Student: The target is an Hpt domain-containing protein from Micrococcaceae.

Target sequence: MPLVDASILQDLEQELNGSELAVRFAQDYAALWELRYTRLAAAVQSQDRAAALDAIISLKITSKMIGGLRLARLAETLETVIRQGDFGRGQELMERVADHGDRTVEELQVSYIHPEERLGKEPDAPPGC

Starting binder: SEEERRRIEELAIRIARRLMRRFFELVEEDLPEIYDEEEYERYFRAAQREVRSFVRRVLRFLERRLQ

Predicted starting complex, target first:
């Protein structure tokens, strides 16, 4: 079951009037994942509620933008827990956040950003006409 | 050229507006959980930060092409 919803990426392409900017948004998302995770993890570890909520919300809304709805749902759960001040439970969720984020970025890279590298080389035009 | 720079700047403004609209739609999906003004402002600031960061990177990329 995919972690990235391709129809959401198509919506982003329509919003940005083309695939070039949407792919760039997805590339930036993938490139920024480790930084976002590191900032979130540090904020949760230090029990900094405001910094954690800022990082969680940024993660949630950008994940929704690129169709990463499973990660966005996990971020929503984490948001609820941190808003309640339960940093113990928040810390327990961080391993799952890391796993989902790594897998979301990998799927985004393979299936949307670099689909030709996954398949090697795609045909220029199918002969099925 | 100066006309190309103007078109790029107009494009950046359109991108920013469209991305803010999309992020705002995502915030509305979290209604009714965002009735508190403080939480709404937190989502709004996060969206602004993400849009500014992306647009700045796009502008930097396009301006390098003009040189």
């Amino acid at each position: 079951m995919p972690l990235v919803d391709a129809s959401i990426l198509q919506d982003l392409e329509q919003e940005l009037n083309g695939s070039e900017l949407a792919v760039r948004f997805a590339q930036d998302y993938a490139a920024l994942w480790e930084l976002r995770y590191t900032r979130l993890a540090a904020a949760v570890q230090s029990q900094d509620r405001a910094a954690a909520l800022d990082a969680i919300i940024s993660l949630k809304i950008t994940s929704k933008m690129i169709g990463g709805l499973r990660l966005a749902r996990l971020a929503e759960t984490l948001e609820t827990v941190i808003r309640q001040g339960d940093f113990g439970r928040g810390q327990e969720l961080m391993e799952r956040v890391a796993d989902h984020g790594d897998r979301t970025v990998e799927e985004l890279q393979v299936s949307y950003i670099h689909p030709e590298e996954r398949l090697g080389k795609e045909p220029d035009a199918p002969p099925g006409c | 050229s100066e006309e190309e720079r103007r078109r790029i700047e107009e494009l950046a403004i359109r991108i920013a507006r469209r991305l803010m609209r999309r992020f705002f739609e995502l915030v509305e999906e979290d209604l009714p959980e965002i009735y508190d003004e403080e939480e709404y402002e937190r989502y709004f600031r996060a969206a602004q930060r993400e849009v500014r960061s992306f647009v700045r990177r796009v502008l930097r990329f396009l301006e390098r092409r003009l040189q």

Every structure and outcome here is a model's prediction, with nothing measured experimentally.

Do the binder edits Val27 to Ala and Phe61 to Met affect binding?

Tutor: They seem to: predicted binding improves, and both are kept. Met61 rests against target Arg24 as Phe did, and position 27 has no lasting contact either way, so the contacts don't explain the gain.

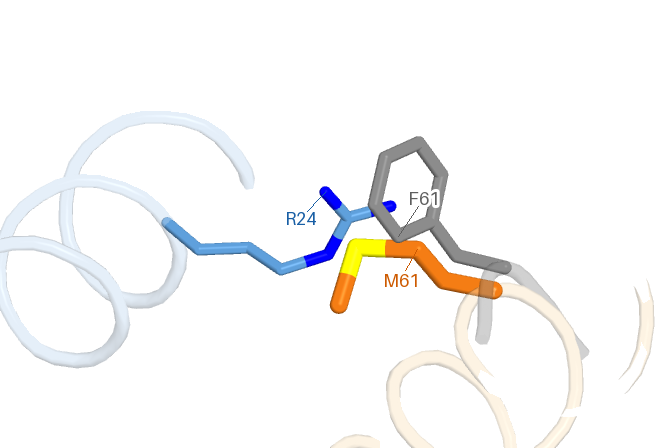
Phe61 to Met beside target Arg24, with the old side chain gray, the new orange and target residues blue. Only one of the repeated predictions is pictured each time, with dashes for its possible hydrogen bonds; the text counts only contacts that most of the models share.

Student: Assume we add Ile15 to Phe, Leu19 to Ile and Met61 to Gln. Does binding drop?

Tutor: Yes, it's predicted to drop sharply. Phe15 reaches more of the target's hydrophobic patch, but Ile19 leaves target Leu16 and Phe25 for Leu12 and Met65. Gln61 hydrogen-bonds to target Arg24. The rearranged packing may fit less well.

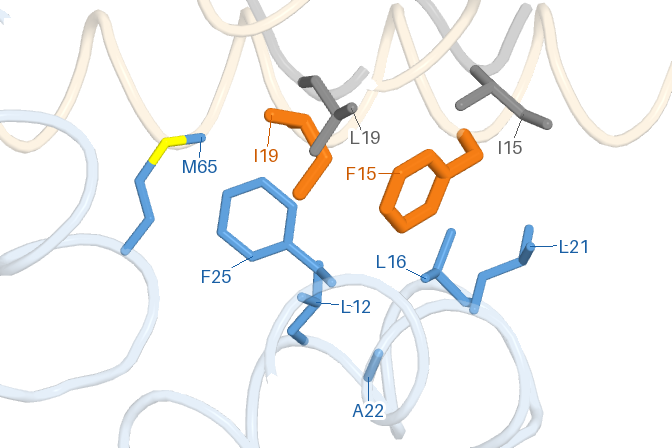
Leu19 to Ile and Ile15 to Phe near target Leu16, Leu21 and Phe25.

Student: Does a variant with Ile15 to Leu, Leu19 to Met and Glu50 to Gln gain or lose affinity?

Tutor: It loses much predicted affinity. Leu15 and Met19 retain the old hydrophobic contacts, but neutral Gln50 reduces a salt bridge with target Arg36 to a hydrogen bond, a plausible cost.

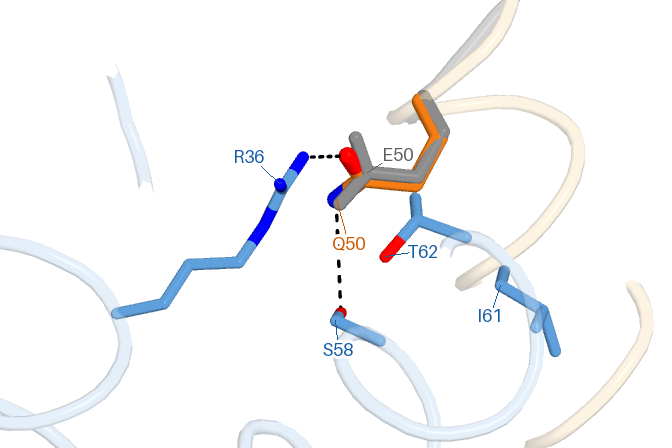
Glu50 to Gln with target Arg36, Ser58 and Thr62.

Student: Could Phe23 to Tyr, Asp30 to Asn and Glu33 to Gln boost binding?

Tutor: No, they likely reduce it. Tyr23 loses touch with target Phe25, and Asn30 gives up the salt bridge to target Lys64. Position 33 has no stable contact before or after.

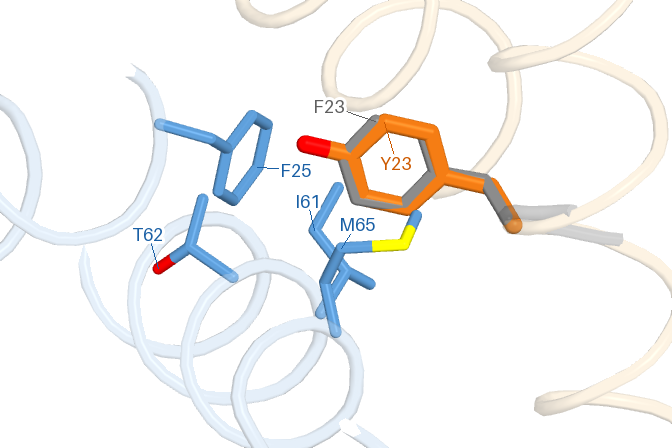
Phe23 to Tyr near target Phe25, Ile61 and Met65.

Student: Do Arg18 to Met, Glu39 to Asp and Phe54 to Arg improve the fit?

Tutor: No, predicted binding is far worse. Asp39 pairs with target Arg83, but Met18 drops the hydrogen bond to target Glu15's backbone. Arg54 replaces a ring lying against target Arg24 and Phe25 with a positive charge near Arg36, which probably repels it.

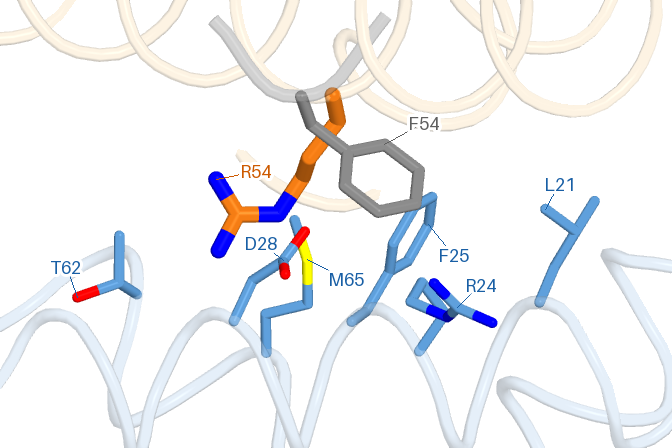
Phe54 to Arg near target Arg24 and Phe25.

Student: Do Leu19 to Met, Ala46 to Val and Glu50 to Lys affect binding?

Tutor: They seem to: modelled binding weakens greatly. Met19 and Val46 both touch more of the target, but Lys50 turns attraction to target Arg36 into likely repulsion.

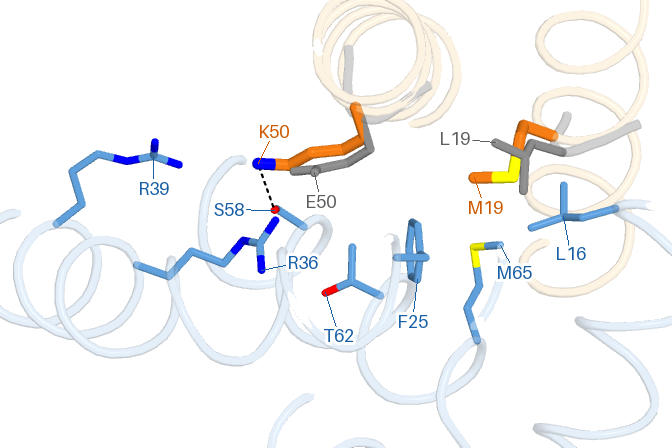
Glu50 to Lys and Leu19 to Met with target Arg36, Ser58 and Phe25.

Student: Assume Glu39 to Ala, Ala46 to Val and Leu62 to Trp. Does binding drop?

Tutor: No, it's predicted to rise, and all three join the best design so far. Ala39 removes a negative charge near target Glu79. Val46 extends from target Ile57 to Asp54 and Ser58, and Trp62 reaches target Leu21, where Leu had no settled contact. Any could contribute, though Val46 evidently didn't rescue the previous round.

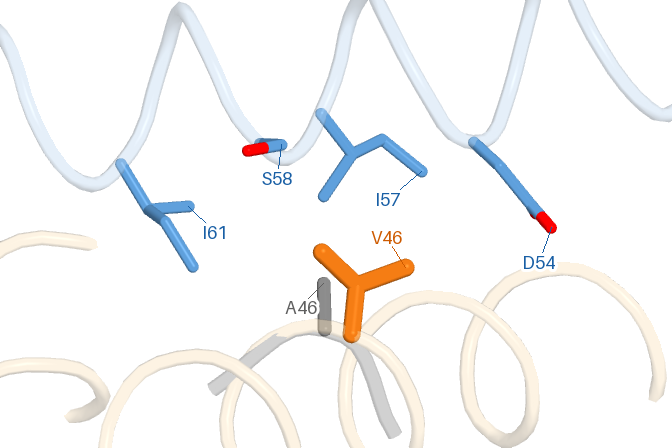
Ala46 to Val against target Asp54, Ile57 and Ser58.

Student: With Ala39 to Gln, Arg45 to Tyr and Arg57 to Tyr, is affinity gained or lost?

Tutor: The prediction is a loss. The arginines' salt bridges to target Asp54 and Asp28 disappear. Tyr57's hydrogen bond to target Arg24 and Gln39's contact with target Arg83 apparently don't compensate.

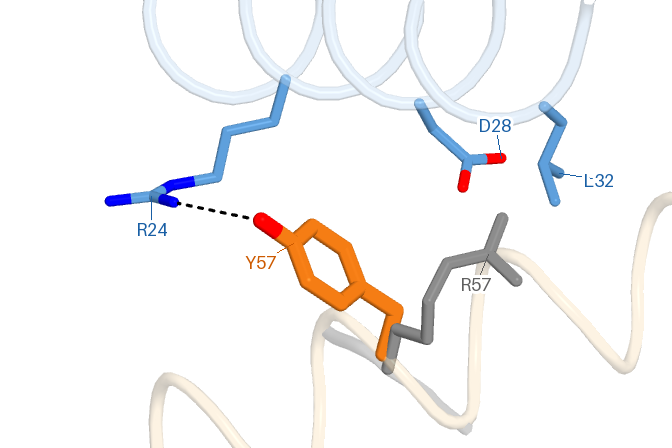
Arg57 to Tyr near target Arg24 and Asp28.

Student: Could Glu29 to Gly and Glu33 to Arg boost binding?

Tutor: No, it likely stays level, so neither is kept. Arg33 removes a like charge near target Glu76, but neither new residue holds on to the target.

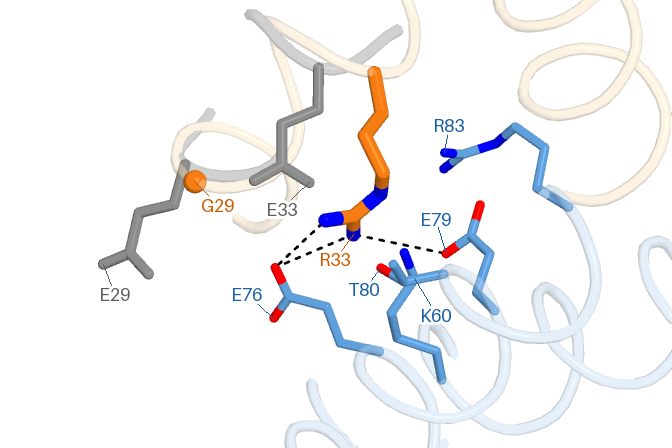
Glu33 to Arg and Glu29 to Gly, with target Lys60, Glu76 and Glu79.

Student: Do Phe23 to Met, Asp30 to Glu and Pro32 to Arg improve complementarity?

Tutor: Yes, predicted binding improves, and they carry forward. The longer Glu30 keeps salt bridges to target Lys60 and Lys64 and adds packing against Lys60 and Glu76, despite nearby acids. Met23 retains target Ile61 and Met65 but loses Thr62. Arg32 makes no firm contact, yet binder Tyr35 now hydrogen-bonds to target Lys60 and Glu79, perhaps because replacing proline frees the backbone.

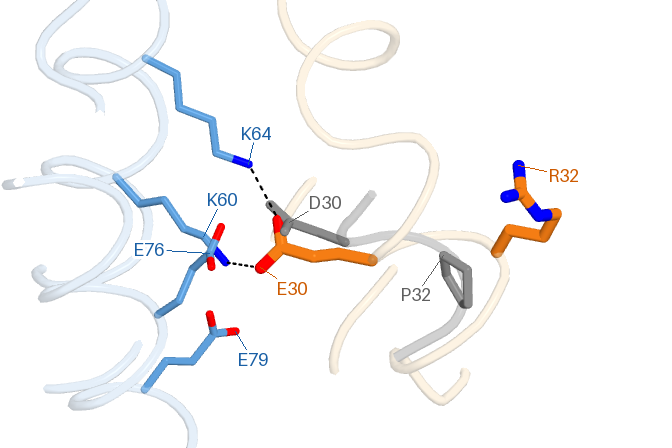
Asp30 to Glu and Pro32 to Arg, with target Lys60, Lys64 and Glu76.

Student: Do Leu19 to Trp, Leu26 to Ile and Arg49 to Ile affect binding?

Tutor: Apparently so: computed binding weakens. Trp19 spreads across the target's hydrophobic patch, but binder Arg22 trades its salt bridge with target Asp11 for one with Glu15, possibly through crowding. Ile26 loses a backbone hydrogen bond to target Lys64. Position 49 was only grazing the target.

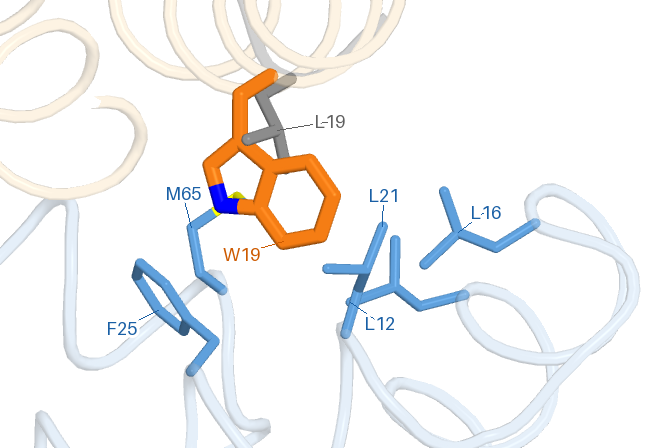
Leu19 to Trp among target Leu12, Leu16, Leu21, Phe25 and Met65.

Student: Assume Glu50 to Asp and Phe54 to Met. Does binding drop?

Tutor: Yes, it's predicted to. Asp50 still hydrogen-bonds to target Ser58 but seems too short to reach Arg36 and Thr62, so charge alone may not suffice. Met54 keeps target Phe25 but loses Arg24.

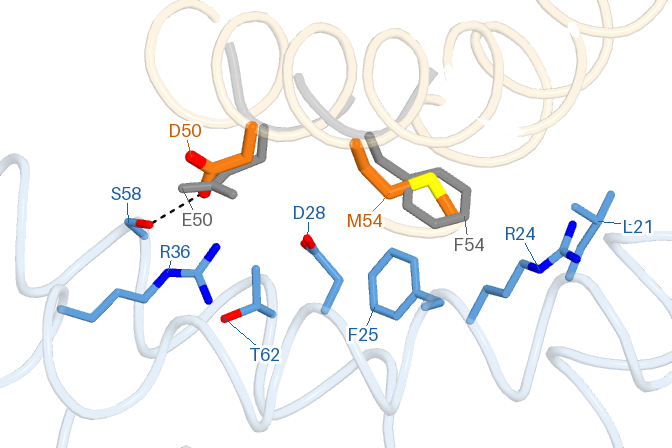
Phe54 to Met and Glu50 to Asp with target Arg24, Phe25 and Arg36.

Student: Does the variant with Arg18 to His, Glu30 to Arg and Val46 to Met gain or lose affinity?

Tutor: It's expected to lose heavily. Arg30 pairs with target Glu76 but forfeits both lysine salt bridges. His18 loses the hydrogen bond to target Glu15's backbone, and Met46 no longer touches target Ser58.

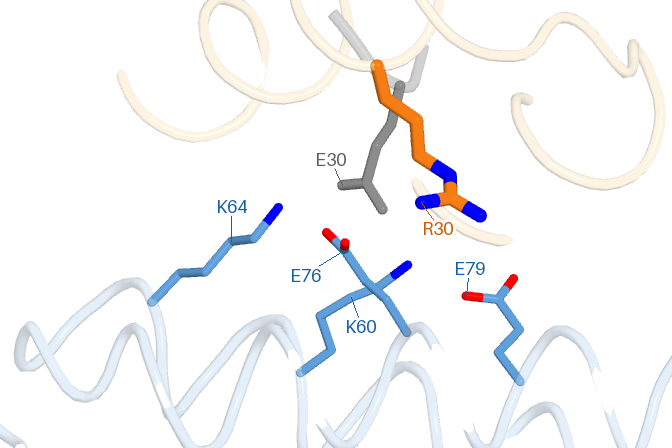
Glu30 to Arg near target Lys60, Lys64 and Glu76.

Student: Could Arg22 to Phe, Glu30 to Arg and Phe54 to Tyr boost binding?

Tutor: No, they likely reduce it. Phe22 still packs but cannot form the salt bridge with target Asp11. Arg30 now faces target Lys60's like charge, and binder Tyr35 loses its hydrogen bonds. Tyr54 keeps the ring's contacts and adds a hydrogen bond to target Leu21's backbone, so it may not be the cause.

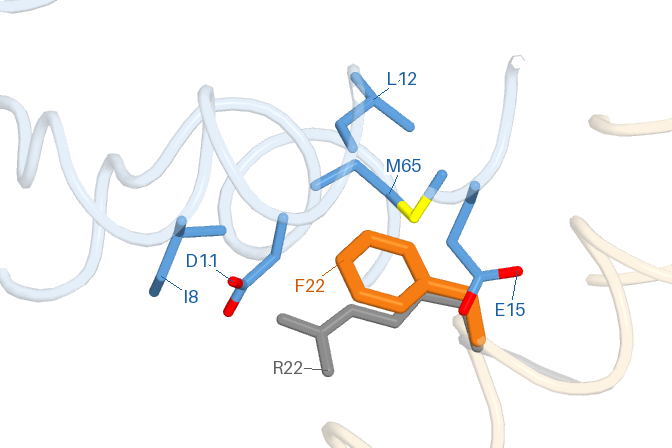
Arg22 to Phe near target Asp11, Leu12 and Glu15.

Student: Do Ala39 to Tyr and Arg42 to Trp improve the fit?

Tutor: No, predicted binding is about unchanged, so they are set aside. Tyr39 takes over binder Tyr35's hydrogen bonds to target Lys60 and Glu79. Trp42 still covers target Leu53 and Ile57, with a hydrogen bond replacing the salt bridge to Asp54. These look like even trades.

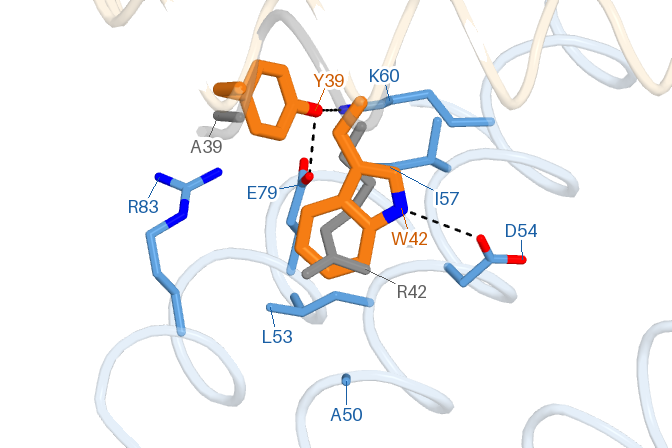
Arg42 to Trp and Ala39 to Tyr with target Asp54, Ile57, Lys60 and Glu79.

Student: Do Leu26 to Phe, Glu38 to Gln and Val58 to Glu affect binding?

Tutor: They seem to: predicted binding weakens. Phe26 reaches target Ile8 but loses the backbone hydrogen bond to Lys64, and Gln38 loses a salt bridge to target Arg49. Glu58 gains one with target Arg24, though its charge beside hydrophobic Leu21 may be costly.

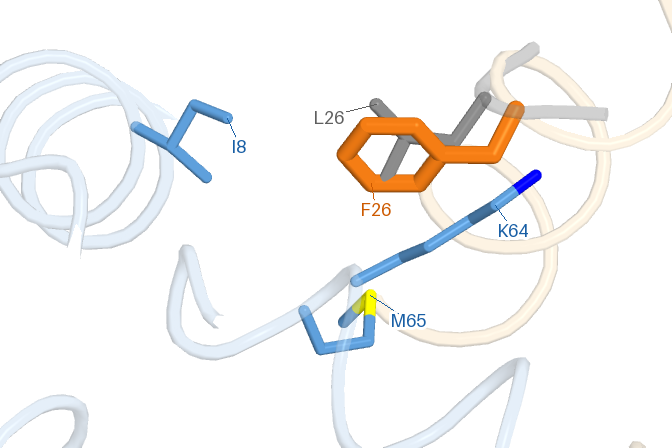
Leu26 to Phe with target Ile8, Lys64 and Met65.

Student: Which design is best overall?

Tutor: The one from round ten, which also carries the edits from rounds one and seven. It is predicted to bind far better than the start, with a confidently modelled interface.

Final sequence: SEEERRRIEELAIRIARRLMRRMFELAEEELREIYDEEAYERYFRVAQREVRSFVRRVLRMWERRLQ

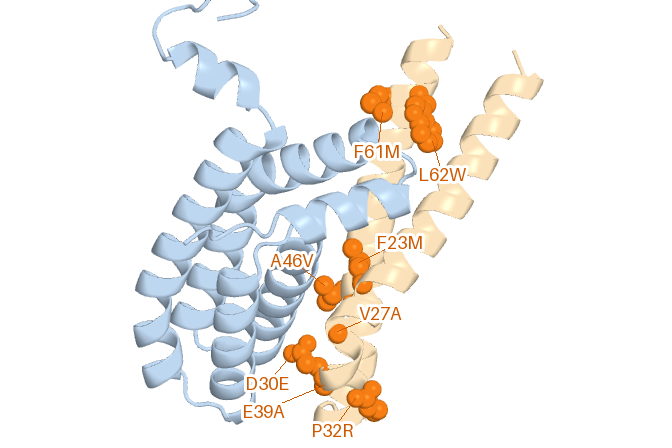
The final complex, with the target pale blue, the binder pale orange and changed side chains as orange spheres.

Student: What does this target want from a binder?

Tutor: Edits came in groups, so individual roles are inferred. The predictions favor hydrophobic binder residues Ile15, Leu19, Phe54, Val58 and Trp62 over the target's Leu16, Leu21 and Phe25 patch. Met23, Leu26 and Val46 cover the target helix running through Ile57, Ile61 and Met65.

Around that core, they favor long acids: Glu50 for target Arg36, and Glu30 for target Lys60 and Lys64, with binder Tyr35 hydrogen-bonding nearby. Arginines at binder positions 18, 22, 45 and 57 meet target Glu15, Asp11, Asp54 and Asp28, respectively.

They argue against neutralizing or reversing those charges, shortening Glu50, or putting charge into the hydrophobic patch. Extra contact alone is no guide: every variant replacing Leu19 is predicted to bind worse, even when the new side chain touches more of the target.